How does an antibody grip a surface that mixes acidic side chains with exposed hydrophobic ones? This site on a DUF29 family protein from Cytophagales sets Asp82, Glu85, Glu88, Asp137 and Glu139 among Leu81, Trp132 and Leu143, across helices and loops. All structures and binding effects described here are computed, not measured.

Target sequence: MKRNWDELTATSYTDTVAELQATLEEKDYEQVAEGLQTLFSSISQELKRALRSQLSRLMMHIIKWKIQPEKRSGSWAVSILDARENIEEIMAEKPSLNQQYLAEIWEKTFAQATRKAEEETQQSSKLDRLTWQEVFDDEYSILKK

Starting antibody Fv: VH: EVKLLESGPGLVQPSQTLSLTCTVSGFPLSLHAMSWVRQPPGKGLEWIAAIYVEGNTEYNSALKSRLSINRDTSKSQVFLKMNSLQTEDTAIYFCTRGEILRKFAYWGPGTMVTVSS VL: DIQMTQSPPSLSASLGDKVTITCQASQDVSFYLAWYQQKPGKAPRQLIRYISRLDLGTPSRFSGSGSGRDFSFSISNVASEDIASYYCLQSFDGYTFGAGTKLEIK

Predicted starting complex, target first:
Amino acid sequence: MKRNWDELTATSYTDTVAELQATLEEKDYEQVAEGLQTLFSSISQELKRALRSQLSRLMMHIIKWKIQPEKRSGSWAVSILDARENIEEIMAEKPSLNQQYLAEIWEKTFAQATRKAEEETQQSSKLDRLTWQEVFDDEYSILKK
Amino acid sequence: EVKLLESGPGLVQPSQTLSLTCTVSGFPLSLHAMSWVRQPPGKGLEWIAAIYVEGNTEYNSALKSRLSINRDTSKSQVFLKMNSLQTEDTAIYFCTRGEILRKFAYWGPGTMVTVSS
Amino acid sequence: DIQMTQSPPSLSASLGDKVTITCQASQDVSFYLAWYQQKPGKAPRQLIRYISRLDLGTPSRFSGSGSGRDFSFSISNVASEDIASYYCLQSFDGYTFGAGTKLEIK
Repeated sequence: MKRNWDELTATSYTDTVAELQATLEEKDYEQVAEGLQTLFSSISQELKRALRSQLSRLMMHIIKWKIQPEKRSGSWAVSILDARENIEEIMAEKPSLNQQYLAEIWEKTFAQATRKAEEETQQSSKLDRLTWQEVFDDEYSILKK
Repeated sequence: EVKLLESGPGLVQPSQTLSLTCTVSGFPLSLHAMSWVRQPPGKGLEWIAAIYVEGNTEYNSALKSRLSINRDTSKSQVFLKMNSLQTEDTAIYFCTRGEILRKFAYWGPGTMVTVSS
Repeated sequence: DIQMTQSPPSLSASLGDKVTITCQASQDVSFYLAWYQQKPGKAPRQLIRYISRLDLGTPSRFSGSGSGRDFSFSISNVASEDIASYYCLQSFDGYTFGAGTKLEIK
């Protein structure tokens, strides 16, 4: 029996695993292999989306920190720390999502983060880019000017 | 596999200049912050210098007038130069790589530098 | 320059004890305080970042607390593998390690 693994994975991972188990009981190993590959690809894409979302959130808060210094808060500082932690957790779960991958998505993610920061602040950002140091190494605290 | 390996002269005389090299592999040097940290025998850790992803540098203020950190990303090498050595500069010198949440995440085995007449 | 005053310089503990190490910064360092462990003959390893947040792989018997200038690091249920020197690190302005605390098991 030929299955539509793309449709199954888009609908439910638990249903996909159940169908893989049924397919294995039928000893249709070609379909099991195809279904496993589709499931792996779907999980991998979810981790990529989560990583891009966290990088965008991180960049957005840093942009807001820079364009609205009068509204800096401990909440923004904690959001920066939390996003950095979430990024490392995702990278540890899928090691192929590494610093080179972050570099590949950097400019697009910065553009997305800029649009979000401008929408939230109702201000145009004049920042052309963010450096690695600004995103991952710099300290963001209301104690720094 | 991330690897860091320090190399240096071992024994040097006071007033000479120390030159250390850290050779790295398993990662692109251009994407990671690197530091030098030293540890005198039986004593604690002292950060010396850093070179960041964009190439900017930072130095321990007490040592800054005697220090230079540089890198060659095409050769995967980081360099430390320290002028006007004194006996109190005797230490194990470590090369380190930072990560997002850990400023000194990976360490080389260190190279012993003894400053003695 | 930010100075870090760490105490005590050494500790002797029995297995299962709770031990506490302190660091005081010469000025407020915000969240930028970490704790490092260096086992004999080994490279240092970060255990705790941002005052109290455990790094991945750090056992839950390790904890950190404090704010501003005053910070504490504790080990509950001290084990033989905890024999090491412990260092605080500020990263608010440059990098300054505390002088270290040697932990021994009696």

Numbering runs sequentially along each chain. Antibody residues are marked VH or VL, and unmarked residues belong to the target. Each variant is built on and compared with the parent, the best design so far.

What does VL Ser91His do in CDR-L3? The predicted effect is positive. The serine only grazes Glu139, whereas histidine hydrogen-bonds to it, and VH Lys103 gains a salt bridge to the same glutamate. The longer side chain probably helps by bringing a donor within reach of the carboxylate. This variant becomes the parent.

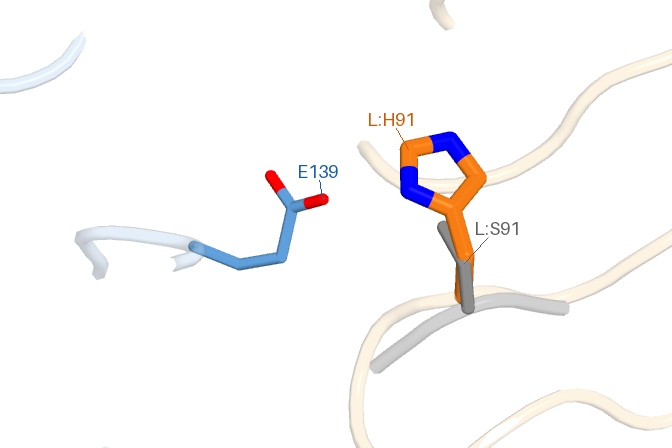
VL Ser91His beside Glu139, with the old side chain in gray, the new one in orange and the target in blue. These views use one predicted model apiece and draw its polar contacts as dashes; the text goes by what most predictions agree on, which may be fewer bonds.

How does VH His32Tyr fare in CDR-H1? It ranks about level with the parent and is not kept. Both rings lie against Gln99, but only histidine hydrogen-bonds to it. That bond may matter little, or a new salt bridge from VL Arg49 to Glu88 may offset its loss.

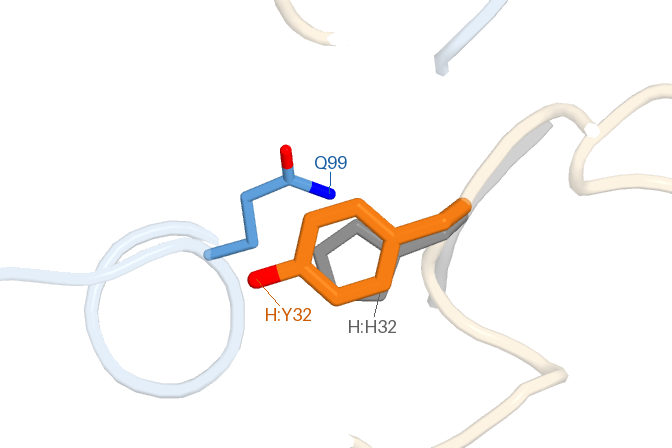
VH His32Tyr and the target's Gln99.

What follows from VH Tyr52Arg in CDR-H2? Predicted binding is essentially unchanged, so the parent stays. Tyrosine hardly reaches Gln133 or Asp137, while arginine rests on the former and forms a salt bridge with the latter. An exposed ion pair may barely repay the cost of shedding water, and VH Glu54 also loses a hydrogen bond to the Gln133 backbone.

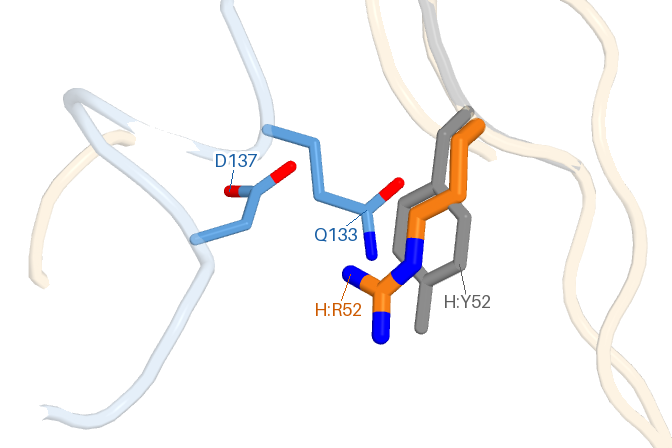
VH Tyr52Arg with Gln133 and Asp137.

What happens with VL Tyr32Ile in CDR-L1? Predicted binding is stronger, making this the new parent. Tyrosine touches Leu81, Glu139 and Tyr140 and hydrogen-bonds to the Tyr140 backbone, whereas isoleucine keeps only the Glu139 contact. Its own contacts therefore do not explain the gain. The smaller residue may let the loop settle, since VL Ser30 now meets Leu143 and VL Phe31 meets Ala77. Farther away, VL Arg49 pairs with Glu88.

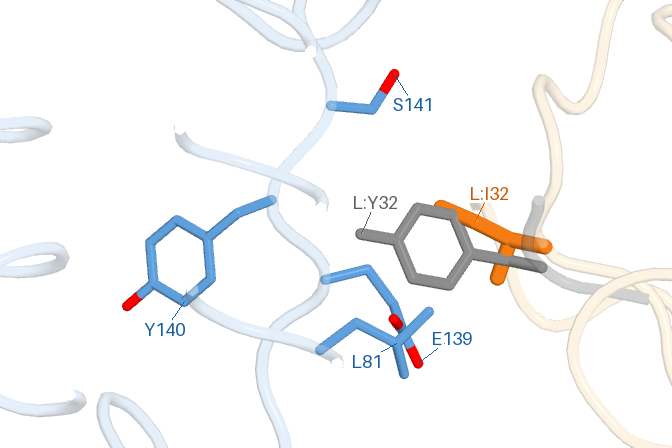
VL Tyr32Ile with Leu81, Glu139, Tyr140 and Ser141.

How do VH Tyr52His, VL Arg53Tyr and VL Phe92Ser perform together? The variant ranks worse and is dropped. VH His52 gains a hydrogen bond to Gln133, but VL Tyr53 makes no lasting contact where arginine formed salt bridges with Asp82 and Glu85. VL Ser92 gives up most of the phenylalanine's hold on Leu143 and Lys144. Removing a positive charge from an acidic patch is a plausible cause, though no substitution is isolated.

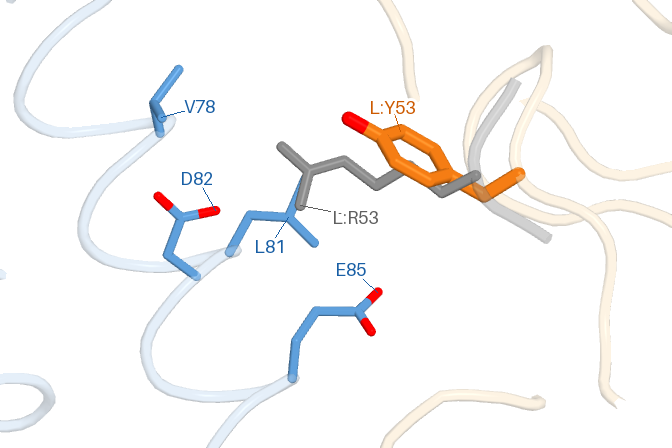
VL Arg53Tyr with Val78, Leu81, Asp82 and Glu85.

What does VH His32Tyr do now that the parent carries VL Ile32? The predicted effect is again neutral, and the parent stands. Tyrosine stays against Gln99 without the histidine's hydrogen bond. With no other contact changing this time, that bond looks dispensable.

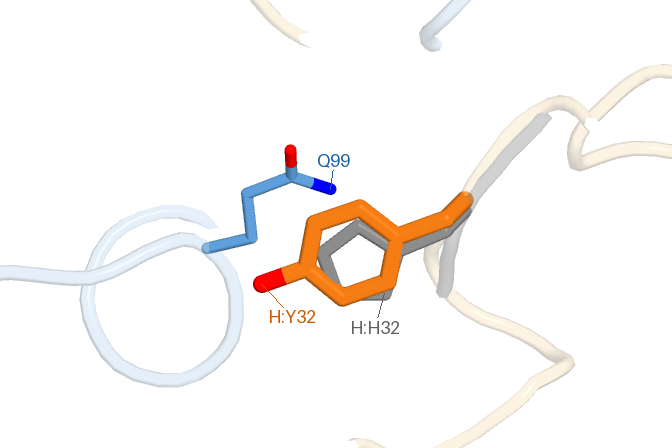
VH His32Tyr next to Gln99.

And VH Tyr52Arg on this same parent? It too ranks about the same and is set aside. Arginine again replaces the tyrosine's glancing contacts with packing against Gln133 and a salt bridge to Asp137. Nothing is lost elsewhere, so this ion pair alone appears to add little.

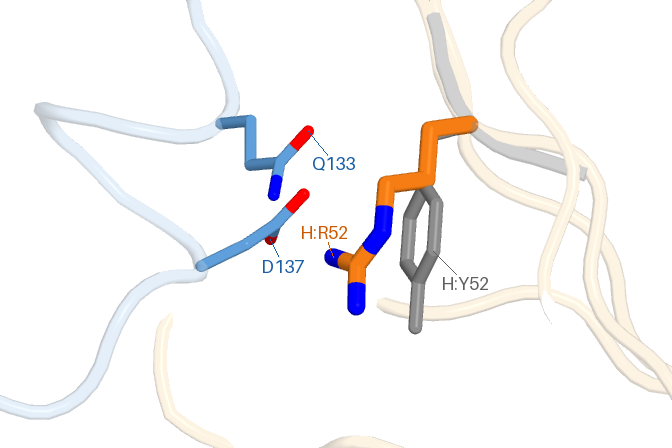
VH Tyr52Arg near Gln133 and Asp137.

What is the effect of VH Leu101Phe in CDR-H3? Predicted binding is weaker, and leucine is retained. Leucine lies against Arg84 and Glu85, and phenylalanine touches Glu88 as well. The added contact does not account for the decline. A bulky, rigid ring may sit poorly among charged side chains that it screens from water without offering a polar partner.

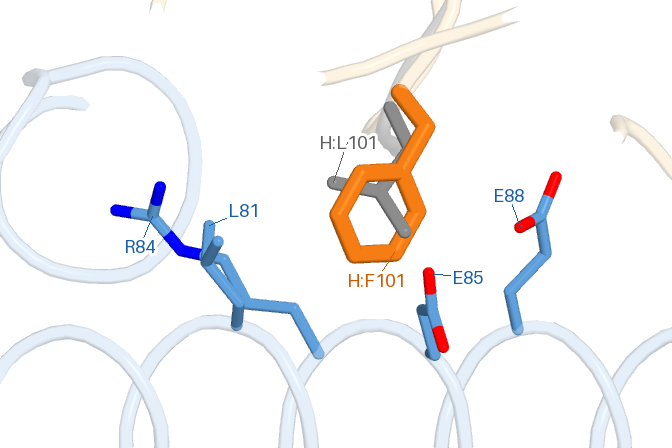
VH Leu101Phe with Leu81, Arg84, Glu85 and Glu88.

What comes of combining VH Leu31Pro, VL Ser30Lys and VL Phe92Thr? The predicted effect is strongly negative, and the variant is discarded. In the parent, VH Leu31 contacts Gln99 and Gln100, VL Ser30 contacts Ser141 and Leu143, and VL Phe92 contacts Leu143 and Lys144, each contributing hydrogen bonding. The variant cannot be placed reliably on the target, so its contacts are unknown. Proline might distort CDR-H1 or lysine crowd CDR-L1, but the causes cannot be separated.

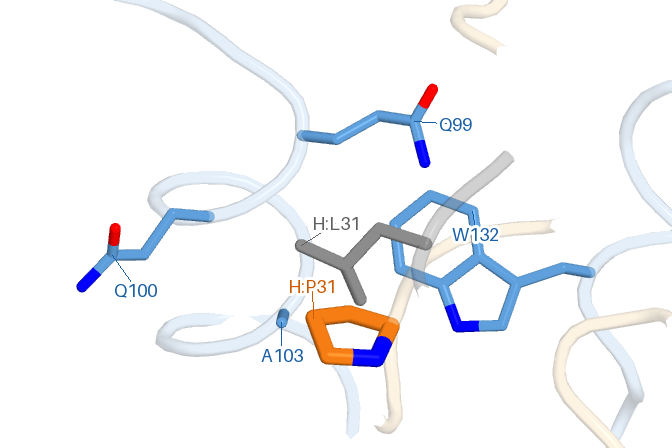
VH Leu31Pro with the target's Gln99, Gln100, Ala103 and Trp132.

Does VH Glu54Asp change anything in CDR-H2? The variant ranks worse, so glutamate stays. Glutamate lies along Thr131 and Trp132 and hydrogen-bonds to the Trp132 backbone, while aspartate merely brushes Thr131 and Gln133. The charge is the same, which suggests that reach is what counts here.

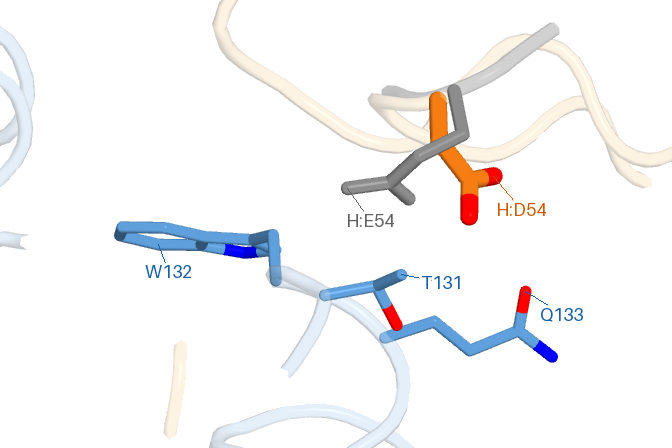
VH Glu54Asp with Thr131, Trp132 and Gln133.

What about VL Asp28Glu in CDR-L1? Predicted binding holds steady, and the parent is unchanged. Either side chain rests against Leu143. With no hydrogen bond to the target to preserve, length seems to matter little at this position.

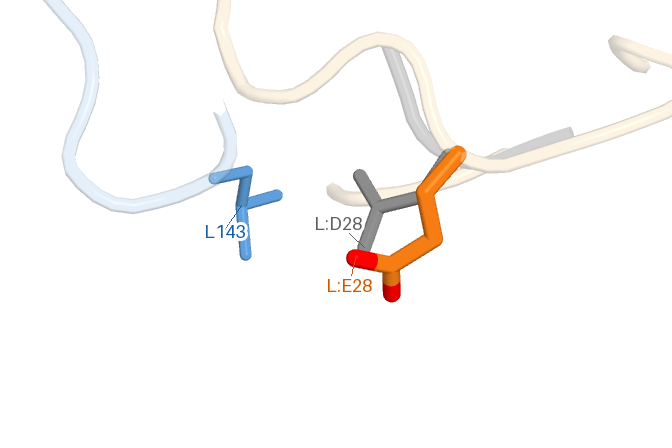
VL Asp28Glu beside Leu143.

Where does the combination of VH Tyr52His, VH Leu101Asn and VL Phe92Val rank? It comes out about even with the parent and is not adopted. VH His52 settles against Gln133, and VH Asn101 loses the leucine's Glu85 contact but hydrogen-bonds to Glu88 and the Arg84 backbone. VL Val92 drifts out of contact with Leu143 and Lys144. Either gains and losses cancel, or VL Phe92 matters less than its contacts imply.

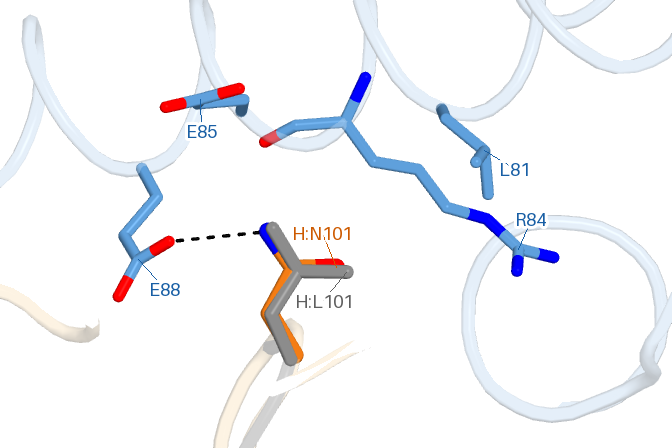
VH Leu101Asn with Leu81, Arg84, Glu85 and Glu88.

What do VH Leu101Val, VL Ser30Pro and VL Arg53Lys do as a set? Predicted binding is much weaker, and none is carried forward. VH Val101 keeps the leucine's partners and adds Glu88. VL Pro30, however, loses the serine's hydrogen bond to Ser141, and VL Lys53 holds Glu85 but lets go of Asp82 and Leu81. VH Lys103 also parts from Asp137 and Glu139. Both VL positions have featured in earlier setbacks, which makes them suspects without proving either responsible.

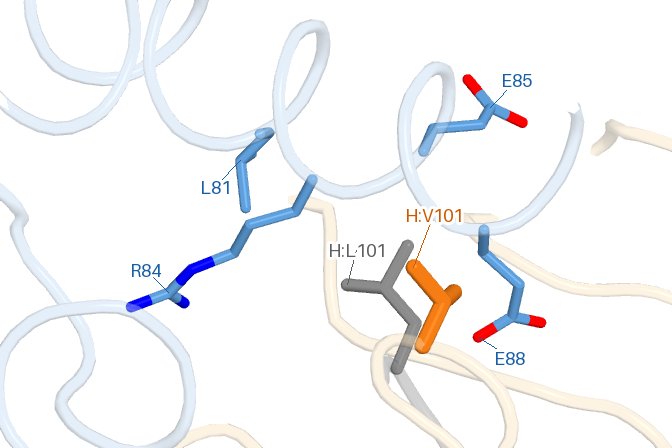
VH Leu101Val with Leu81, Arg84, Glu85 and Glu88.

How does VH Tyr52Thr compare? The predicted effect is negligible, leaving the parent in place. Tyrosine skims Gln133 and Asp137, and threonine skims only Gln133. VH Glu54 regains its bond to the Gln133 backbone, while VH Lys103 loses its bonds to Asp137 and Glu139. Those lysine contacts alone are thus unlikely to explain the previous variant's large drop.

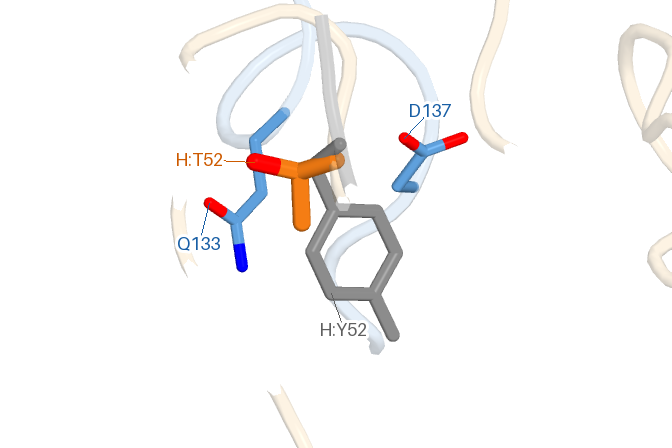
VH Tyr52Thr with Gln133 and Asp137.

What results when VH His32Tyr, VH Ala33Lys and VH Tyr52Arg come together? The variant ranks better and becomes the parent. VH Tyr32 lies against Gln99 as before. VH Lys33 forms a salt bridge with Asp137, which alanine scarcely reached, and VH Arg52 and VH Lys103 pair with that aspartate too. This positive cluster probably outweighs the repulsion from VH Glu58, now close to Asp137. The tyrosine and arginine were each neutral alone, pointing to the new lysine or to cooperation, but VH Ala33Lys is never tested by itself.

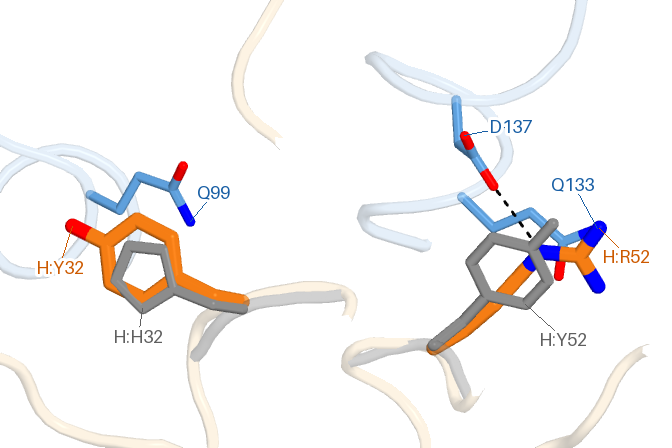
VH Tyr52Arg and VH His32Tyr with Gln99, Gln133 and Asp137.

This last variant is the best overall and ranks far better than the start, with a confidently modelled interface. It carries VL Ser91His, VL Tyr32Ile, VH His32Tyr, VH Ala33Lys and VH Tyr52Arg.

Final sequences: VH: EVKLLESGPGLVQPSQTLSLTCTVSGFPLSLYKMSWVRQPPGKGLEWIAAIRVEGNTEYNSALKSRLSINRDTSKSQVFLKMNSLQTEDTAIYFCTRGEILRKFAYWGPGTMVTVSS VL: DIQMTQSPPSLSASLGDKVTITCQASQDVSFILAWYQQKPGKAPRQLIRYISRLDLGTPSRFSGSGSGRDFSFSISNVASEDIASYYCLQHFDGYTFGAGTKLEIK

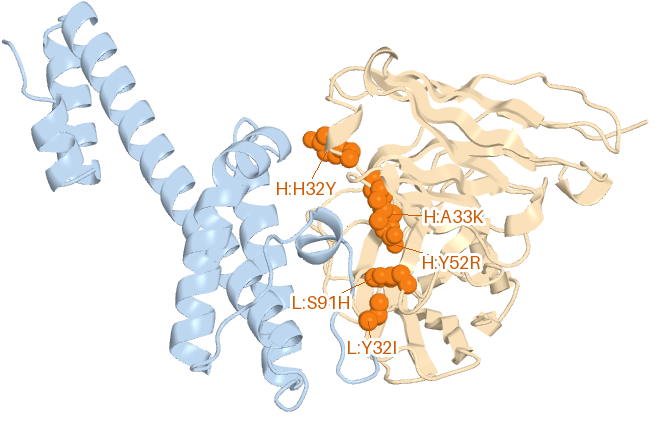
The final complex, with the target in pale blue, the antibody in pale orange and side chains that differ from the start as orange spheres.

What, then, does this target want from a binder? The predictions favor donors and positive charges facing its acids: VL His91 at Glu139, VH Lys33, Arg52 and Lys103 together around Asp137, and VL Arg49 and Arg53 along Asp82, Glu85 and Glu88. They prefer isoleucine to tyrosine at VL 32, leucine to phenylalanine at VH 101, and a glutamate at VH 54 long enough to reach the Trp132 backbone. Hydrophobic contact comes from VH Ile100 against Met91, Trp132 and Phe136, and from VL Phe31 against Ala77 and Leu81, though neither position is varied.

VL 28, VH 32 and VH 52 tolerate the single substitutions tried. The predictions argue against shortening VH Glu54 or putting phenylalanine at VH 101. On the less certain evidence of combined substitutions, they also discourage replacing VL Ser30 or VL Arg53, or placing proline at VH 31.